Interviewer: How does a nanobody grip a surface that mixes greasy side chains, exposed strand backbone and charges? Our target is an SCP domain-containing protein from flowering plants.

Target sequence: MDTSLLIRYQRDKKSCQFADMSSTKYGMNQLWASGIPVTPQAAVESWVEKKKYYNNVNNTCAPHHNCGVYKQVVWRNSTEVGCAQAKCSKDHVTLIICLYYPPGNVIGQKPY

Starting nanobody: QVQLQESGGGLVQAGGSLRLSCAASEHFSSLPALGWFRQAPGKEREFVAAILRFEGNTYYADSVKGRFTISRDNAKRTQYLQMSSLKPEDTAVYYCAANFIPEINGGTFEFSYWGQGTQVTVSS

This is the structural model for those sequences.
Amino acid sequence: MDTSLLIRYQRDKKSCQFADMSSTKYGMNQLWASGIPVTPQAAVESWVEKKKYYNNVNNTCAPHHNCGVYKQVVWRNSTEVGCAQAKCSKDHVTLIICLYYPPGNVIGQKPY
Amino acid sequence: QVQLQESGGGLVQAGGSLRLSCAASEHFSSLPALGWFRQAPGKEREFVAAILRFEGNTYYADSVKGRFTISRDNAKRTQYLQMSSLKPEDTAVYYCAANFIPEINGGTFEFSYWGQGTQVTVSS
Repeated sequence: MDTSLLIRYQRDKKSCQFADMSSTKYGMNQLWASGIPVTPQAAVESWVEKKKYYNNVNNTCAPHHNCGVYKQVVWRNSTEVGCAQAKCSKDHVTLIICLYYPPGNVIGQKPY
Repeated sequence: QVQLQESGGGLVQAGGSLRLSCAASEHFSSLPALGWFRQAPGKEREFVAAILRFEGNTYYADSVKGRFTISRDNAKRTQYLQMSSLKPEDTAVYYCAANFIPEINGGTFEFSYWGQGTQVTVSS
């Protein structure tokens, strides 16, 4: 994982903004929590809980749910992961970002 | 349980404006994230806009930046999407959405509470 990107992300996230959603190199999961300390481990656990909505046979997600964060966590071809945590002192917010390489959620492919 | 109901959709000519409203049954002031998605026929549902409770931080899909504005009114338990400079490609069913813990994969917010949808049709 390119550690310089995670370092820049930590510095740029003091403004309580989600990272740029147009990233092209990495798969990206983000979580924003107010008033509760959240670790990268807890964020990953929250994303994995979406498994109950995912149907791997059809590569579909239950209606009115999203499975993108789950599929990225379990994406077979994603062999590297790096996470960073930032605190936004102004809003007592914790922002978690995890980057995956190669990126998952490739159109037309299943995570396993 | 949070229930969301959209209103304000309809038919409008290109270049026109509409304001969508989304009313919540309860817990509105405690919802950290509110947003809008849209779905055109034969296409996947796509993110339009989101607003976070603190600081009023707003996020927009590139296709609507500068034309759409999201806002919230806690006293009325309502959020709004002001749409201007509408184009035929904005034609879709628009869904109000909310979550207690905002999560993003790539460029897409993931929400747990959804309204029924309201049709917006932009004629050329």

Designer: It has to cover the greasy parts while giving buried polar groups partners. Every structure and outcome here is computed, not measured. Numbering is sequential, without an antibody scheme, and residues are the binder's unless I assign them to the target.

Interviewer: Is P32->V + P102->V deleterious to binding?

Designer: No, it is predicted to be advantageous, and becomes the baseline. In CDR1, P32 only grazes target W32, whereas valine rests against target A33 and S34. In CDR3, V102 keeps the backbone hydrogen bond to target W32 but loses proline's packing. The whole pose shifts, bringing R53 into hydrogen bonds with target S34 and D91, and neither change earns sole credit.

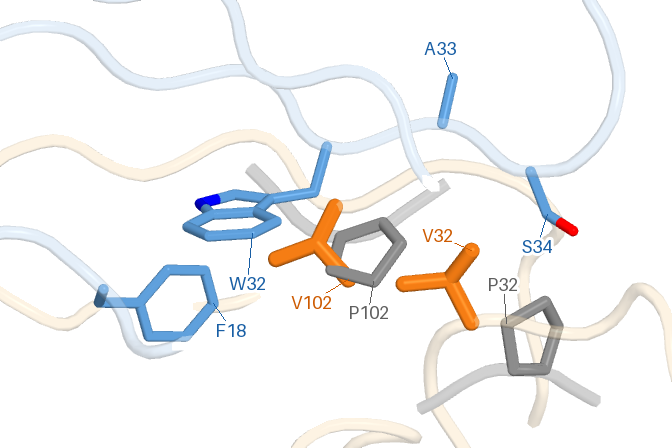
P32->V + P102->V beside target F18, W32, A33 and S34, with old side chains gray, new ones orange and target residues blue. In every panel, a dashed line is a polar contact in that particular model; a bond that most other predictions lack is treated as absent in the text.

Interviewer: Does it bind better with L52->R + I104->P?

Designer: No, it is predicted to be far worse, with no reliable pose. L52 in CDR2 and I104 in CDR3 both lean on target F18, and I104 pairs its backbone with target Q30. Arginine may suit that ring poorly, and proline may disrupt the pairing.

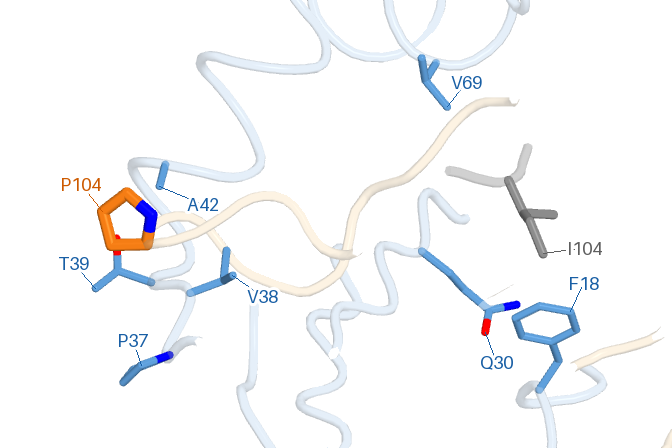
I104->P overlaid on the baseline pose, near target F18 and Q30.

Interviewer: Suppose someone swaps in L52->A + I101->S + E110->M. An upgrade?

Designer: No, a large predicted downgrade, and the pose is uncertain. In the baseline, L52 and I101 cover target F18 and A33, while E110 in CDR3 forms a salt bridge with target K50. Shrinking two hydrophobic side chains may contribute.

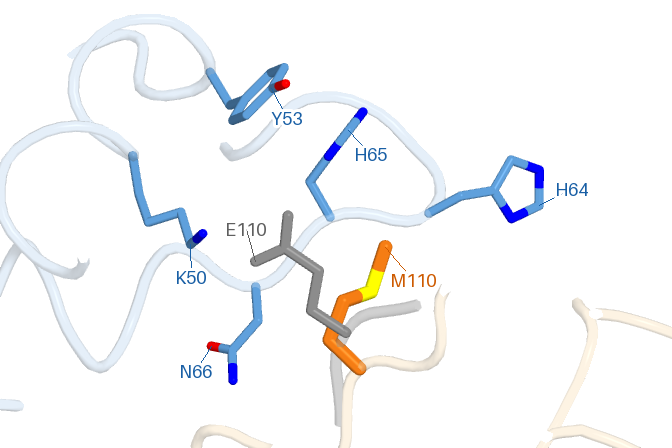
E110->M near target K50 and H65.

Interviewer: Is S30->R + F54->M + I104->M deleterious?

Designer: No, it is modelled as neutral, so the baseline stays. M54 in CDR2 keeps target C16, W32 and V93 but loses target F18. M104 preserves isoleucine's contacts, and position 30 in CDR1 still just brushes target S34. Methionine seems an adequate hydrophobic substitute at both sites.

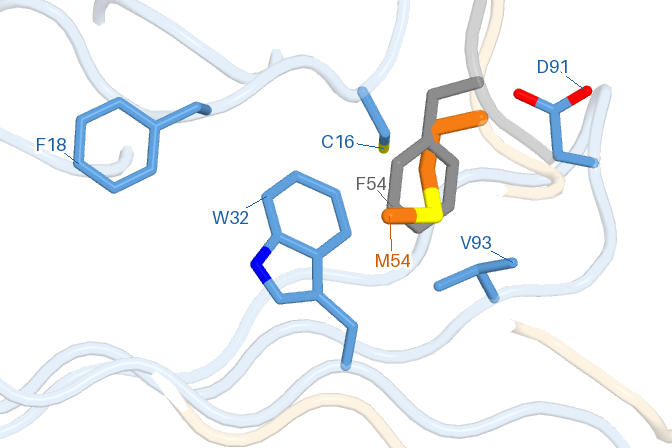
F54->M near target C16, W32 and V93.

Interviewer: Is binding better with N57->Y + F100->P + E110->K?

Designer: No, it is expected to be much worse. N57 hardly touches the target, but proline could distort CDR3 where F100 bonds to target S34's backbone, and lysine could repel target K50. Without a trustworthy pose, both remain guesses.

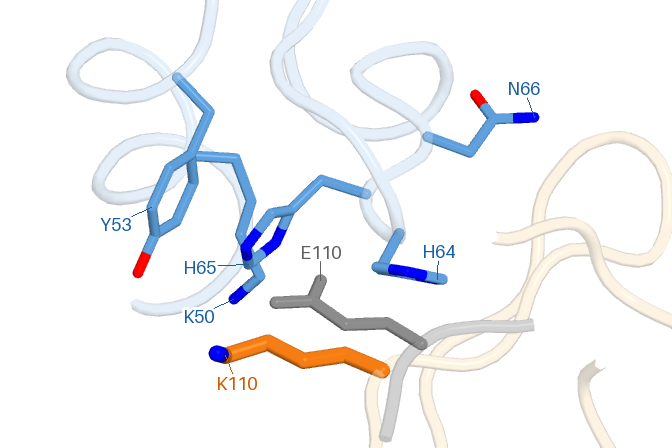
E110->K near target K50 and H65.

Interviewer: Would E110->N + F111->G be an upgrade?

Designer: No, a steep computed downgrade, with no dependable placement. Asparagine removes the charge facing target K50. F111 only skims target H64, so glycine may instead matter by loosening the loop.

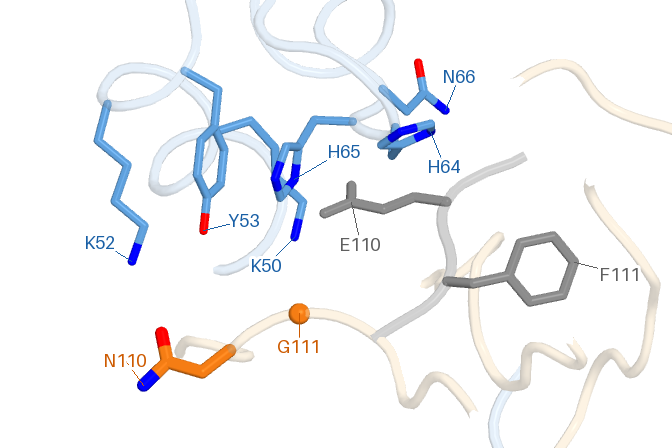
E110->N + F111->G overlaid on the baseline pose, near target K50 and H64.

Interviewer: Is R53->K + E55->G + F111->H deleterious?

Designer: Yes, severely so in the prediction, which finds no convincing pose. Lysine may not reproduce R53's hydrogen bonds from CDR2 to target S34 and D91, and glycine cannot keep E55's salt bridge to target K90. Histidine's share is unclear.

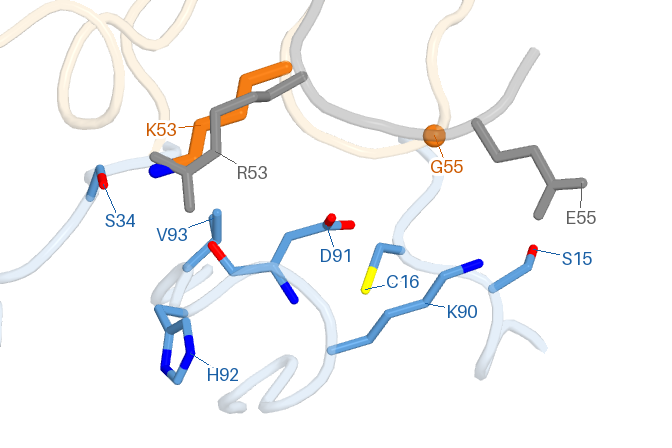
R53->K + E55->G overlaid on the baseline pose, near target S34, K90 and D91.

Interviewer: Does F54->N + E110->L improve binding?

Designer: No, predicted binding is far worse and the pose unresolved. F54 nestles among target C16, F18, W32 and V93, while E110 meets target K50 and H65. Putting a polar group in the greasy patch and a greasy one in the polar patch plausibly hurts.

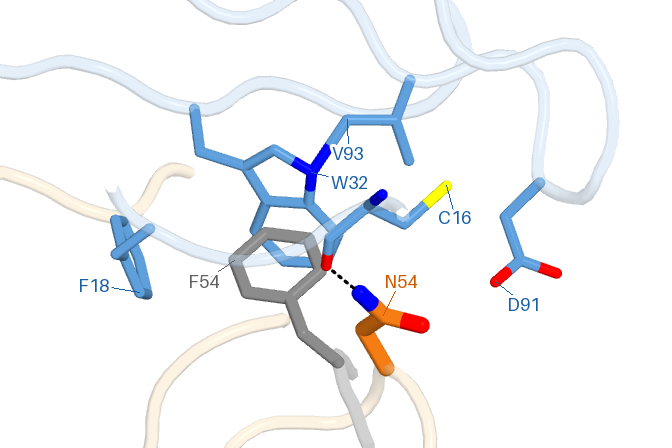
F54->N near target F18, W32 and V93.

Interviewer: Suppose E103->D + F109->L goes in. An upgrade?

Designer: Yes, a predicted upgrade, and the new baseline. In CDR3, the shorter D103 keeps the salt bridge to target K50 and hydrogen-bonds to target W47 instead of target S46, perhaps fitting that helix more snugly. Position 109 stays peripheral, grazing target H64 rather than target F18, though its effect cannot be separated.

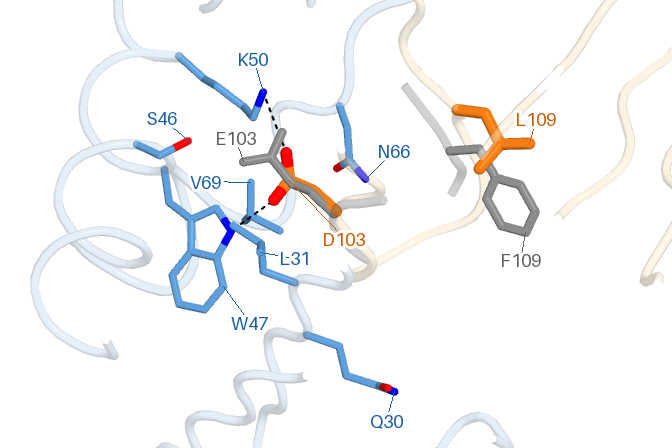
E103->D + F109->L with target S46, W47 and K50.

Interviewer: Is F100->V + I104->N deleterious?

Designer: Yes, it is computed to be highly deleterious, leaving no credible pose. Both original residues make backbone hydrogen bonds that their replacements could in principle keep. I104 also lies against target F18 and Q30, so losing its hydrophobic surface is a plausible cause.

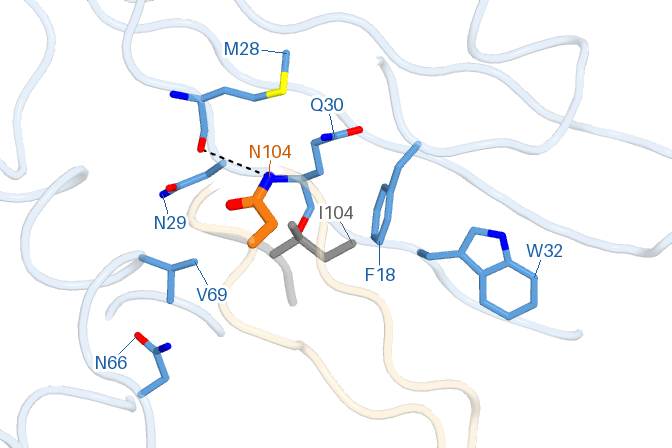
I104->N near target F18 and Q30.

Interviewer: Does it bind better with F54->A + E110->T?

Designer: No, it is modelled as much worse. Alanine scarcely reaches the target, where F54 covers target F18, W32 and D91. T110 still touches target H65 and N66 but loses glutamate's hydrogen bonds and salt bridge. Either loss could contribute.

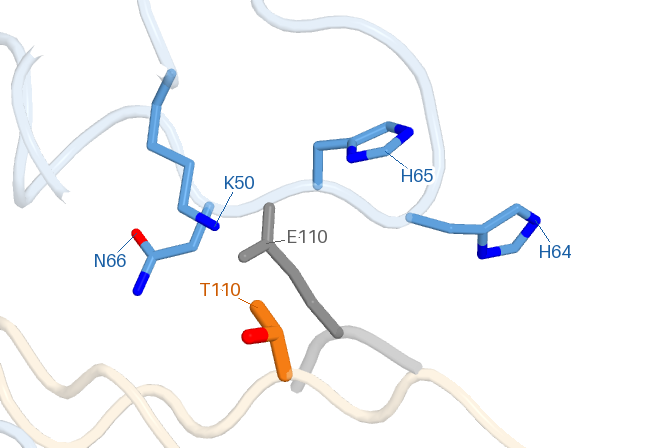
E110->T near target K50, H65 and N66.

Interviewer: Would swapping in V32->W + N105->L be an upgrade?

Designer: No, a major predicted downgrade, without a reliable pose. Binder N105 in CDR3 hydrogen-bonds to target M28, N29 and N105, which leucine's side chain cannot do. Tryptophan may also crowd target S34, where valine sits.

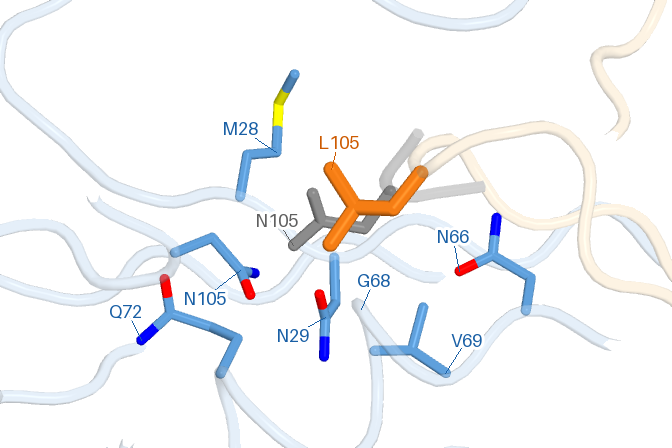
Binder N105->L near target M28, N29 and N105.

Interviewer: Is S30->R + E55->N + T108->P deleterious?

Designer: No, it is predicted to be advantageous, and becomes the baseline. The original residues pack against target S34, Q17 and H64 respectively, while their replacements make only glancing contacts, which doesn't explain the gain. Elsewhere, R53 gains a salt bridge to target D91, though F100 loses its backbone bond. Proline might stiffen CDR3 helpfully.

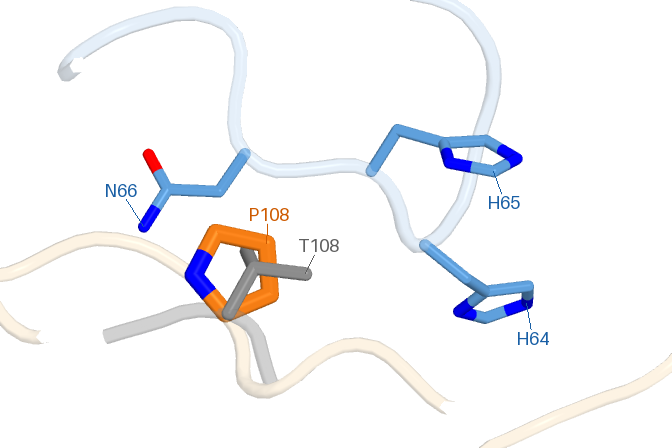
T108->P near target H64, H65 and N66.

Interviewer: Is binding better with L52->R + I101->V + E110->R?

Designer: No, it is expected to be far worse, and placement is uncertain. One arginine replaces the leucine against target F18, and the other could repel target K50. Valine also trims the side chain touching target L31.

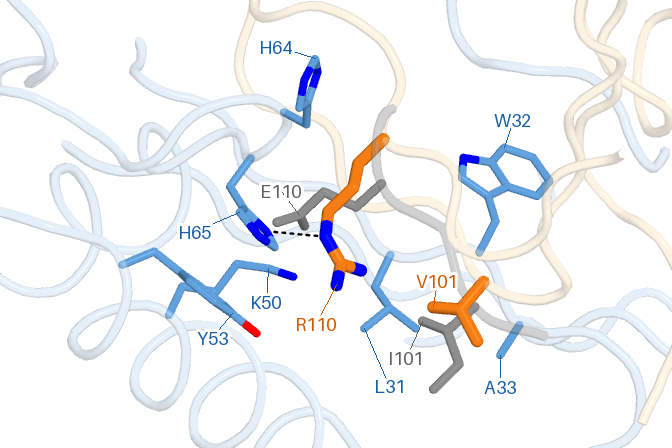
I101->V + E110->R near target L31 and K50.

Interviewer: Suppose someone tries I104->V + E110->S. An upgrade?

Designer: No, more of a wash in the prediction, so the baseline holds. V104 retains the contacts with target F18 and Q30. S110 gives up the salt bridge to target K50 and hydrogen bonds to target H65 and N66. Glutamate therefore seems dispensable here, which cautions against blaming earlier losses on its removal alone.

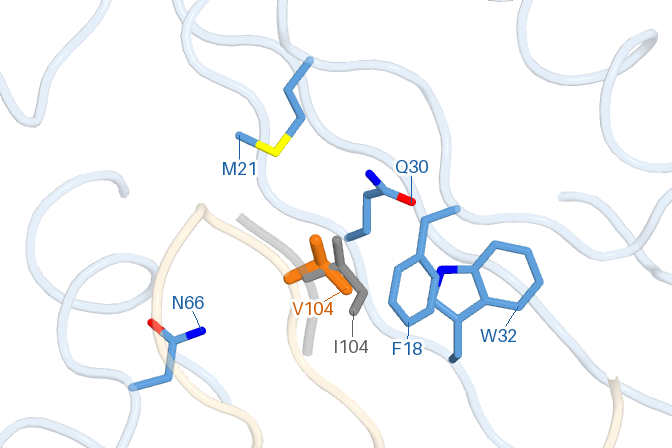
I104->V near target F18 and Q30.

Interviewer: Is R30->S + R53->Y deleterious?

Designer: Yes, it is predicted to be strongly deleterious. Position 30 has little contact either way. R53 bonds to target S34 and D91, whereas tyrosine finds no steady partner, making that change the likelier cause.

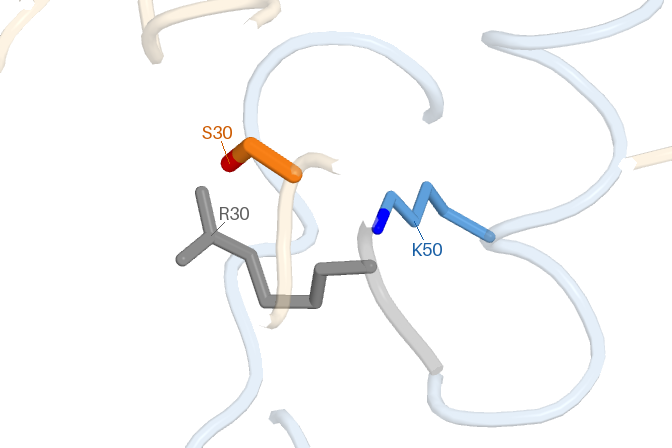
R30->S near target K50, with the old binder overlaid on the new pose.

Interviewer: Which design comes out best?

Designer: The one carrying S30->R + P32->V + E55->N + P102->V + E103->D + T108->P + F109->L. It is predicted to bind far better than the start, with a confidently modelled interface.

Final sequence: QVQLQESGGGLVQAGGSLRLSCAASEHFSRLVALGWFRQAPGKEREFVAAILRFNGNTYYADSVKGRFTISRDNAKRTQYLQMSSLKPEDTAVYYCAANFIVDINGGPLEFSYWGQGTQVTVSS

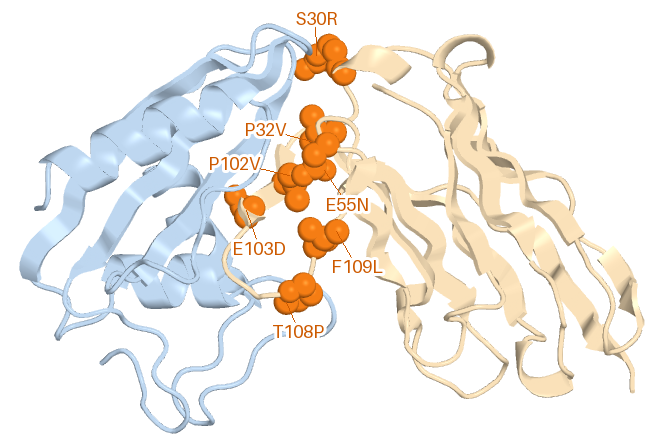
The final complex, with the target pale blue, the binder pale orange and side chains that differ from the start as orange spheres.

Interviewer: What does this target want from a binder?

Designer: The predictions favor a CDR3 whose backbone pairs with target W32 and Q30 through positions 102 and 104. They favor hydrophobic side chains at 52, 54, 101 and 104 over target F18, L31, W32 and V93, plus compact valines at 32 and 102. Around that core, R53 meets target S34 and D91, D103 meets target W47 and K50, and N105 hydrogen-bonds to target N29. Position 110 accepts glutamate or, alongside V104, serine.

Because the changes come in groups, the warnings are inferences: avoid arginine at 52, replacing R53, small or polar residues at 54, proline or asparagine at 104, a greasy residue at 105, and positive charge at 110.